The target was the PTS EIIB type-3 domain-containing protein from Enterococcus devriesei.

Target sequence: MKTITYIYSVNARGTILKSSGSGILWNRAKNFQTELIKAFAPDWQVSFISLDTFTNSVPESDVIVFNEMDTPYIPKVIQTKALPISYVEIAKTDIAGIKQRVEAFYQAQ

Starting binder sequence: SREEIREMVRRYQERFAEIEENESDEEALAYIYNIALQLAEAFGQEEAREIAKEVTDERLRRILRDLINGDVEIEELFEELQ

The predicted pose of the binder on its target:
């Protein structure tokens, strides 16, 4: 079983996050996550986290992915296992393309 | 803090301007959508709307507002490019 961690947000210094729990964009984000899980199963187990940069911890997974716009906030120690997912891939819900890039990235390591 | 939010907005606007100048309209729209997602997830819809009002670039502010409010879907914006 291969493992992948999706950093869906970067939370500097423990900022409390508000969640709408039901907004249009929240629902779209949840659906995107659900489709990722379905597409990566059964070969990959997907975990979604909010990265707290104050903790110094590195996710213990085979691959780490993150939203390209978060690149300046991703610690360099994580970047050796990390693959940025593009704005277009996310906006178009290009799940198959994302999976293909993750698999290529994993094999090149 | 309010200062961290203002810095975040400045960075969004700087990156948006760079994308508009150097990339496609598709990339620019995708970036706006991702701003809207991050604001809604981090702060909730009501605060995301208030933060979006601080954006000074008129096109960015308008599209961001419309996406956050649900008045337009990103797929509709992509279709308008074709």
């Amino acid at each position: 079983m291969k493992t992948i961690t999706y950093i869906y947000s970067v939370n500097a210094r423990g900022t409390i996050l508000k969640s709408s729990g039901s907004g249009i964009l929240w629902n779209r984000a949840k659906n995107f996550q659900t489709e990722l899980i379905k597409a990566f199963a059964p070969d990959w187990q997907v975990s979604f986290i909010s990265l707290d940069t104050f903790t110094n911890s590195v996710p213990e997974s085979d691959v780490i992915v993150f939203n390209e716009m978060d690149t300046p906030y991703i610690p360099k120690v994580i970047q050796t296992k990390a693959l940025p997912i593009s704005y277009v891939e996310i906006a178009k819900t290009d799940i198959a393309g994302i999976k293909q890039r993750v698999e290529a990235f994993y094999q090149a390591q | 803090s309010r200062e961290e939010i203002r810095e975040m907005v400045r960075r969004y606007q700087e990156r948006f301007a760079e994308i508009e100048e150097n990339e496609s309209d598709e990339e620019a729209l995708a970036y706006i959508y991702n701003i809207a997602l991050q604001l809604a997830e981090a702060f909730g819809q009501e605060e995301a709307r208030e933060i979006a009002k601080e954006v000074t670039d008129e096109r960015l502010r308008r599209i961001l507002r419309d996406l956050i409010n649900g008045d337009v879907e990103i797929e509709e914006l992509f279709e308008e490019l074709q």

All structures and binding effects described here were computed, and none has been checked by experiment.

The first mutant, Y31F with N34A in the binder's second helix, was predicted to bind worse than the starting sequence. Phe31 kept the tyrosine's contacts with target Met69 and Tyr87. Asn34, however, had hydrogen-bonded to target Asn67 and the backbone of Tyr87, and alanine only touched Met69. Losing those bonds was the likelier cause.

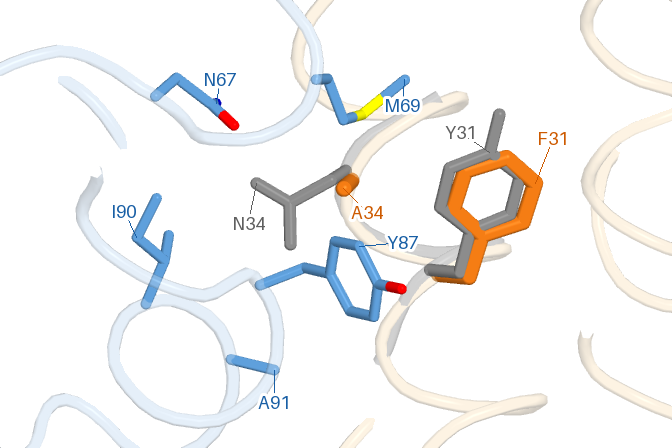
N34A and Y31F near target Asn67, Met69 and Tyr87, with old side chains in gray, new ones in orange and target residues in blue. The close-ups each come from a single predicted structure, whose polar contacts are dashed; the description keeps to bonds found in a majority of the models.

With Q38N and G70V, computed binding went down sharply. Gln38 in helix 2 had rested against target Met69 and hydrogen-bonded to Asp70, which asparagine, one carbon shorter, only grazed. In a binder loop, Val70 made closer contact with target Ile24, though replacing a flexible glycine may have carried its own cost.

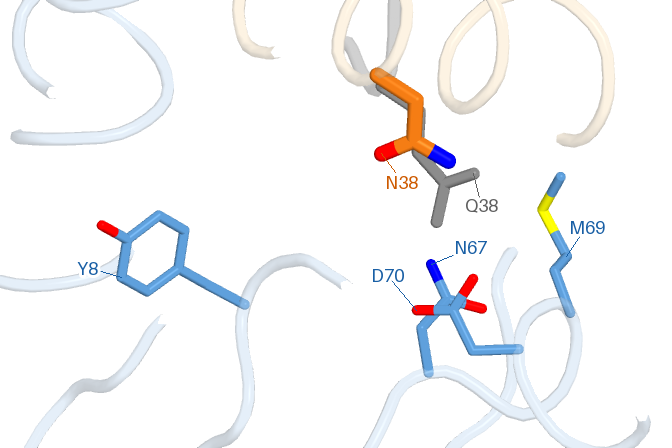
Q38N beside target Met69 and Asp70.

A30Q and F43V, both in helix 2, made a much poorer predicted binder. The mutant could not be placed reliably on the target, so its contacts were unknown. Ala30 had sat against target Tyr87 and Val88, where glutamine may have been too large, while Phe43 had only brushed target Lys18.

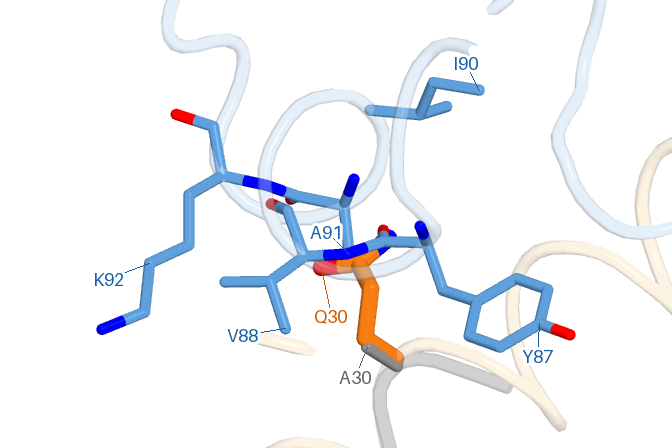
A30Q overlaid on the parent's pose, near target Tyr87 and Val88.

Y33L and E73D were predicted to impair binding. Leucine in helix 2 still touched target Arg28 and Ala91, but lacked the hydroxyl for Tyr33's hydrogen bond to that arginine. Binder loop position 73 had no lasting contact before or after, which pointed toward the lost tyrosine as the cause.

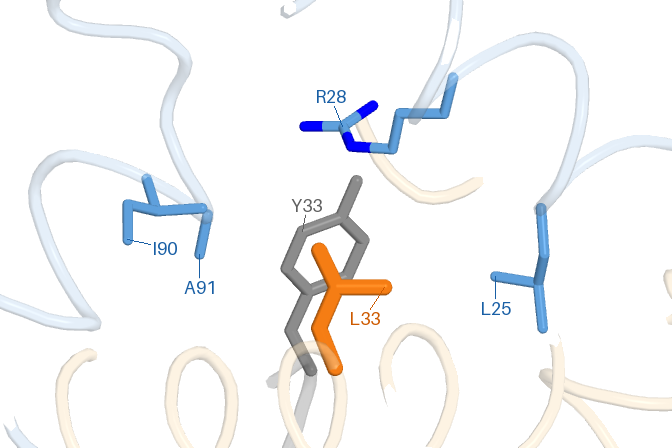
Y33L beside target Arg28 and Ala91.

The modelled interaction got much weaker with L37A and E41N in helix 2. Ala37 kept leucine's contact with target Leu25 and added Gly23 and Ile24, while Asn41 hydrogen-bonded to the target's Ile24 backbone. But the whole binder had shifted, and its Tyr12 and Gln38 lost touch with target Met69. Leucine's bulk may have helped seat the helix.

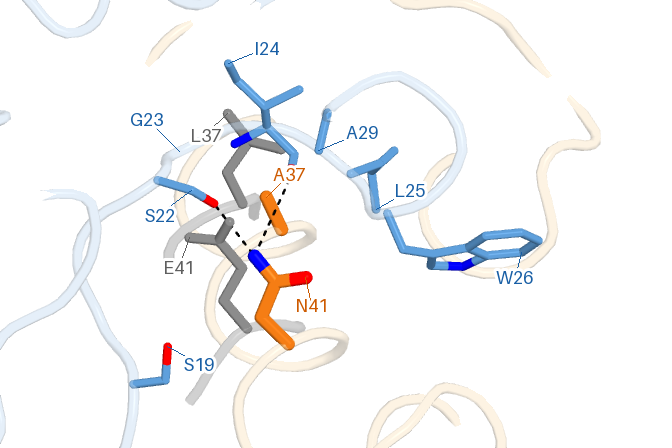
L37A and E41N near target Gly23, Ile24 and Leu25.

In helix 1, Y12M and I19Y sent computed binding far down. Tyr19 kept isoleucine's contact with target Tyr87 and added a hydrogen bond to it. Meanwhile, Met12 lost the tyrosine's contact with target Met69, and binder Gln38 also came away from that methionine. Uncovering this hydrophobic side chain may have outweighed the new bond.

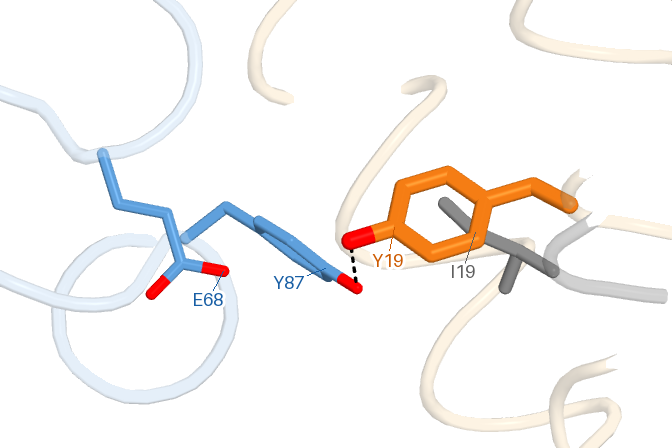
I19Y beside target Glu68 and Tyr87.

The mutant carrying L37I and E75R was a poorer predicted binder. With isoleucine, position 37 touched target Trp26 instead of Leu25. In helix 5, Glu75 had formed a salt bridge with target Arg28, which a positively charged arginine could not keep. Binder Glu73 took over that pairing, but binder Tyr33 lost its hydrogen bond to the same residue.

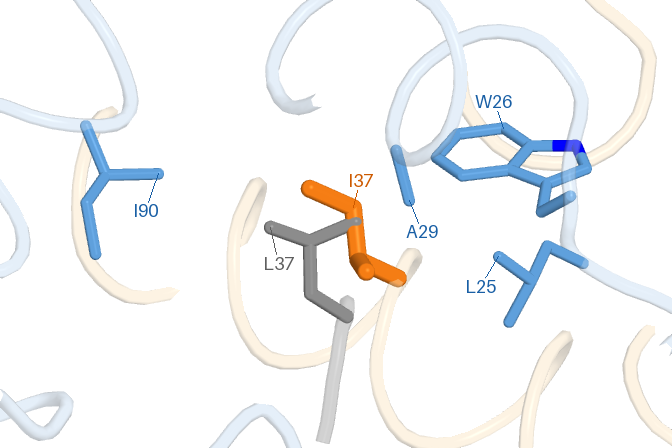
L37I near target Leu25 and Trp26.

Y31T and L67Y were predicted to impair binding severely, and the mutant had no dependable placement on the target. In the parent sequence, Tyr31 had lain against target Met69 and Tyr87, a surface that threonine was probably too small to cover. Leu67 in helix 4 had only skimmed target Leu25, though a tyrosine there might have disturbed the binder's own fold.

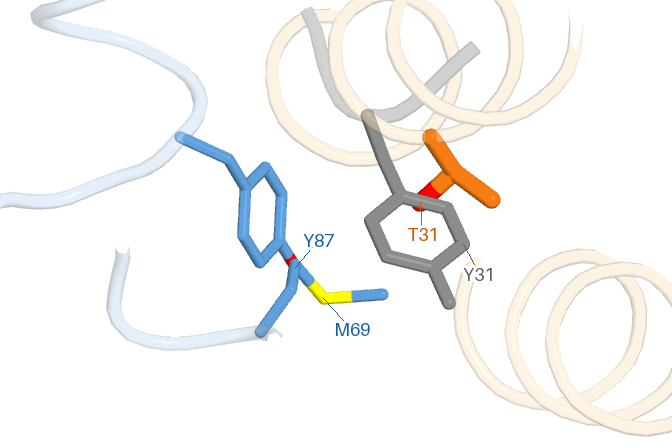
Y31T beside target Met69 and Tyr87.

A42D and F43W, late in helix 2, were predicted to improve binding, and both mutations joined the parent sequence. Ala42 had shared a backbone hydrogen bond with target Lys18, which Phe43 scarcely reached. Both new residues instead leaned on target Ile16, and binder Glu4 and Glu26 gained contacts with target Arg13 and Val88, respectively. Tryptophan's broad ring plausibly suited this hydrophobic part of the target loop, but neither mutation was tested alone.

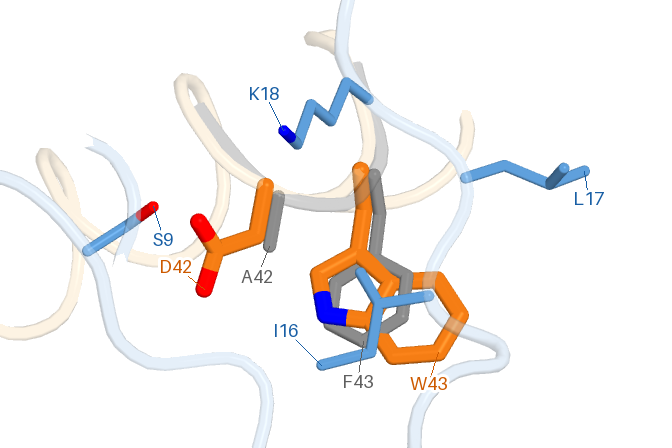
A42D and F43W near target Ile16, Leu17 and Lys18.

Against this new parent sequence, the Y31I and F78Y mutant was predicted to bind far worse. Ile31 held on to target Tyr87 but lost Met69, and Tyr78 in helix 5 kept target Lys92 but lost Ala91. Binder Arg15 also gave up its salt bridge to target Glu68 and its hydrogen bond to Tyr87. A branched side chain may have been a poor substitute for the flat ring at position 31.

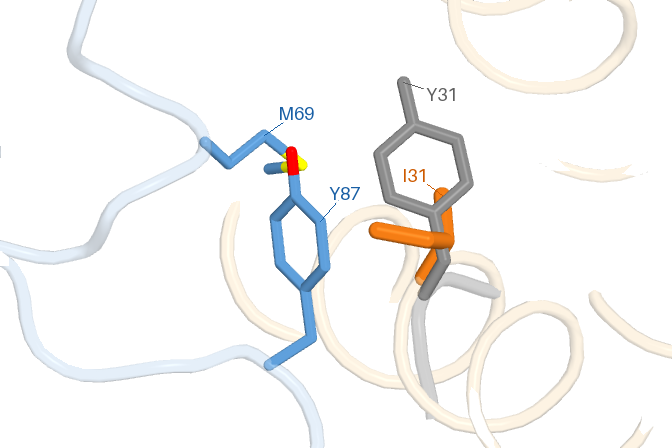
Y31I beside target Met69 and Tyr87.

Computed binding also went down steeply with Y33W and F78A. Trp33 added a contact with target Leu25 but lost the hydrogen bond to Arg28. Ala78 no longer reached target Ala91 and Lys92, where the phenylalanine ring had rested. Either loss could have mattered.

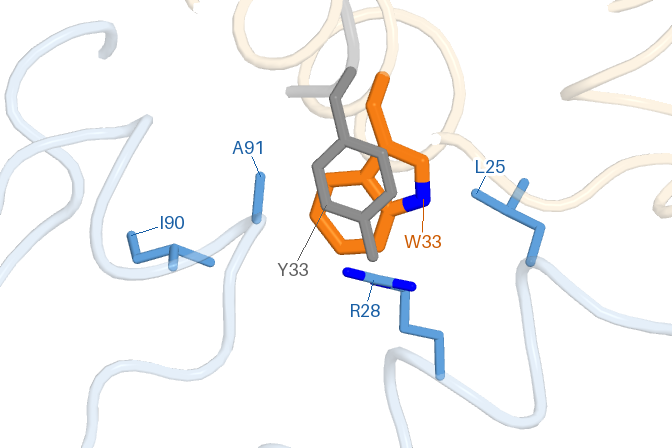
Y33W among target Leu25, Arg28 and Ala91.

Y31K and A36S, both in helix 2, left the modelled interaction much weaker. The local contacts did not explain this: Lys31 still touched target Met69 and Tyr87, and Ser36 met target Leu25 more closely than alanine had. Placing a charge on a hydrophobic patch may have been costly, and binder Arg11 and Arg15 both lost polar links to the target.

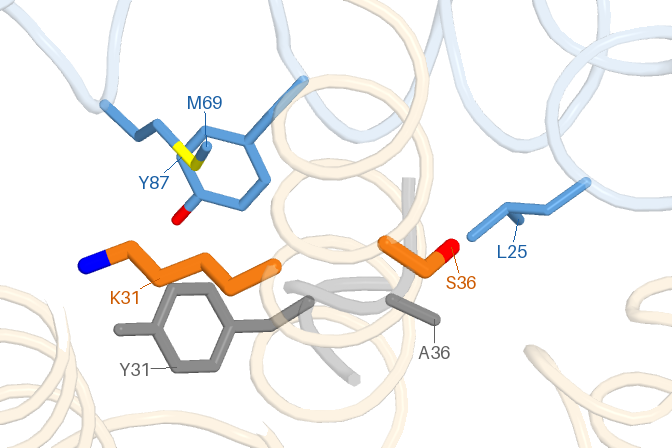
Y31K and A36S near target Leu25, Met69 and Tyr87.

R15M and A30R gave a far poorer predicted binder, whose position on the target was uncertain. In helix 1, methionine could not reproduce Arg15's salt bridge to target Glu68. At position 30, arginine, like glutamine earlier, probably crowded target Tyr87 and Val88.

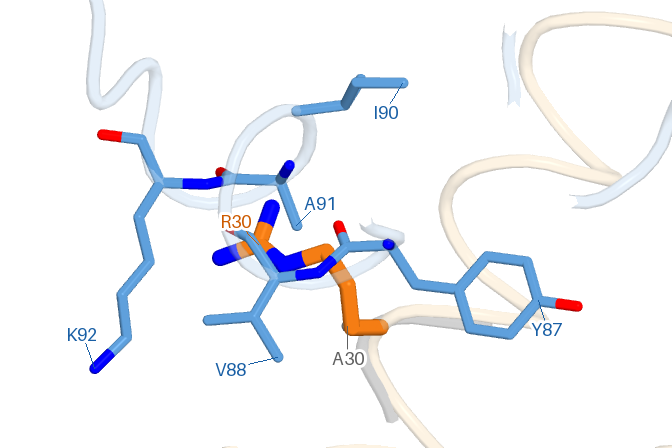
A30R overlaid on the parent's pose, near target Tyr87 and Val88.

The helix 2 mutations Y33M and I35M were predicted to impair binding greatly. Met33 touched target Leu25, Arg28 and Ala91, and Met35 made fuller contact with target Met69, but the binder shifted position. As with leucine and tryptophan at position 33, the hydrogen bond to target Arg28 vanished, suggesting that hydrophobic contact alone could not replace tyrosine.

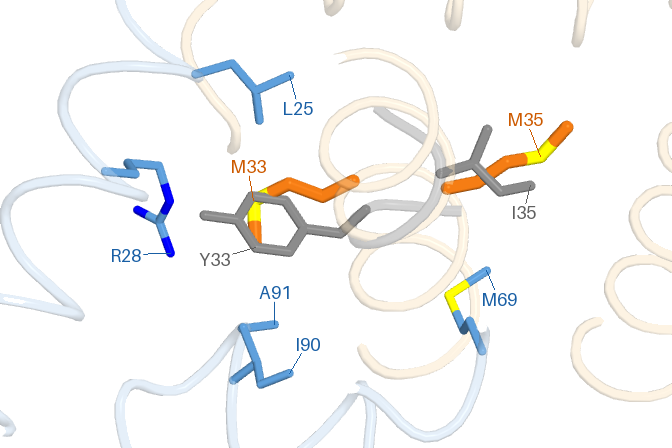
Y33M and I35M near target Leu25, Arg28 and Met69.

With E4T in helix 1 and E27D in helix 2, computed binding stayed about the same. Thr4 lost glutamate's salt bridge to target Arg13. The shorter Asp27 loosened its contact with target Tyr87 but avoided the like charge of target Glu68, so lost attraction and relieved repulsion may have cancelled. Neither mutation was kept.

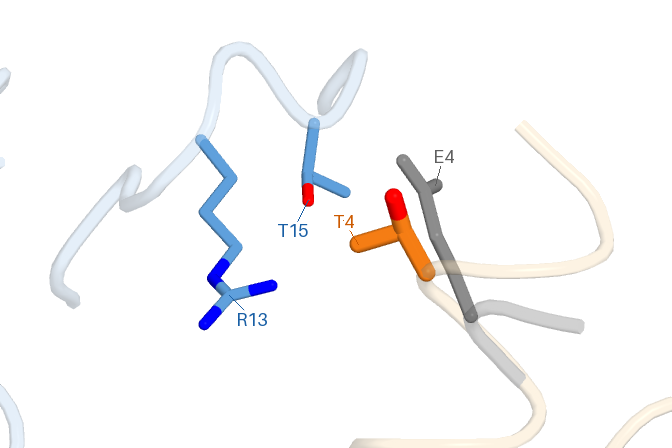
E4T beside target Arg13 and Thr15.

The modelled interaction got stronger with Q38R and A40E in helix 2, and both entered the parent sequence. Arg38 turned glutamine's hydrogen bond with target Asp70 into a salt bridge, stayed against Met69 and bonded to the backbone of Tyr8. Where Ala40 had simply touched target Leu25, Glu40 hydrogen-bonded to the backbone of target Ile24, Leu25 and Trp26. These residues begin a helix, where free backbone NH groups typically welcome a carboxylate. The backbones of binder Glu40 and Gln45 also bonded to target Ser22. Either mutation, or both, could have supplied the gain.

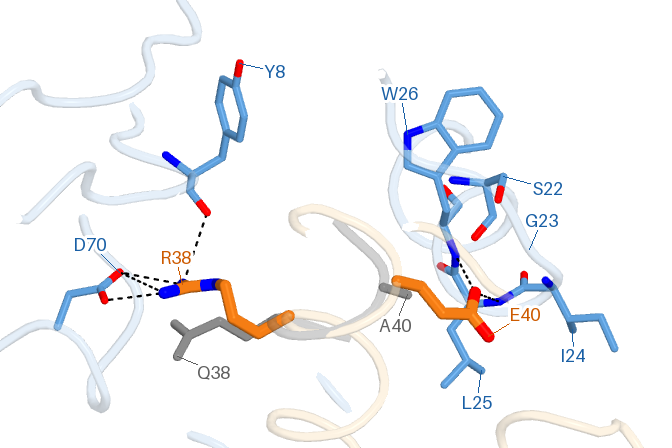
A40E and Q38R near target Tyr8, Ile24, Leu25, Trp26 and Asp70.

E21R and Y31F left predicted binding essentially unchanged and were not carried forward. Position 21 in helix 1 made no lasting target contact, and Phe31 met target Tyr87 as tyrosine had. The hydroxyl at position 31 thus seemed dispensable, hinting that N34A had caused the first mutant's decline, although the parent sequence had since changed.

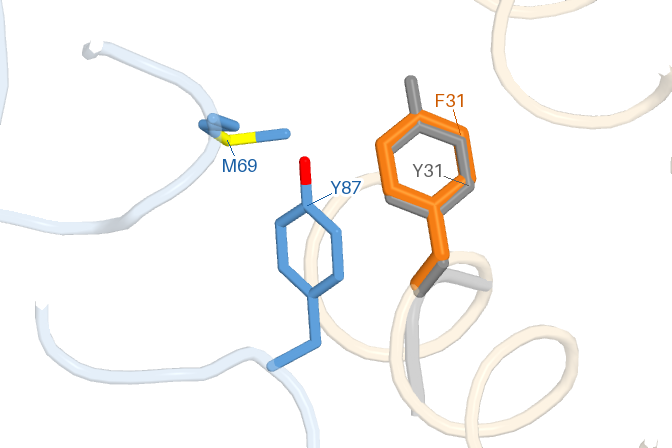
Y31F beside target Met69 and Tyr87.

The best design overall carried Q38R, A40E, A42D and F43W. It was predicted to bind far better than the starting sequence, with a confidently modelled interface.

Final binder sequence: SREEIREMVRRYQERFAEIEENESDEEALAYIYNIALRLEEDWGQEEAREIAKEVTDERLRRILRDLINGDVEIEELFEELQ

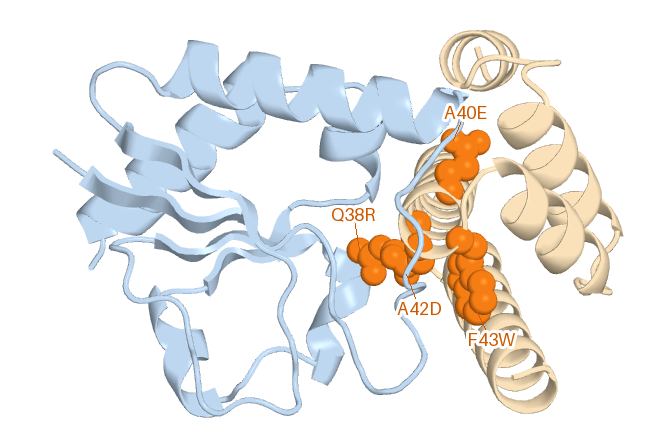
The final complex, with the target in pale blue, the binder in pale orange and side chains changed from the start as orange spheres.

The predictions favored a binder whose second helix carried most of the interface. That meant a small residue at position 30 against target Tyr87 and Val88, an aromatic ring at 31 beside target Tyr87, tyrosine at 33 to hydrogen-bond with target Arg28, asparagine at 34 for target Asn67 and the Tyr87 backbone, and leucine at 37 against target Leu25. Further along, they favored arginine at 38 reaching target Asp70 together with glutamate at 40 capping the target helix, and aspartate at 42 together with tryptophan at 43, whose ring ended up against target Leu17. From the flanking helices, binder Arg15 and Glu75 paired with target Glu68 and Arg28, respectively, while binder Phe78 covered target Ala91 and Lys92.

Because the mutations came in pairs, these individual preferences remained inferences. With that caution, the predictions argued against adding bulk at binder position 30, removing the ring at 31 or 78, shortening 37 or 38, reversing the charge at 75, or giving up the hydrogen bonds at 33 and 34.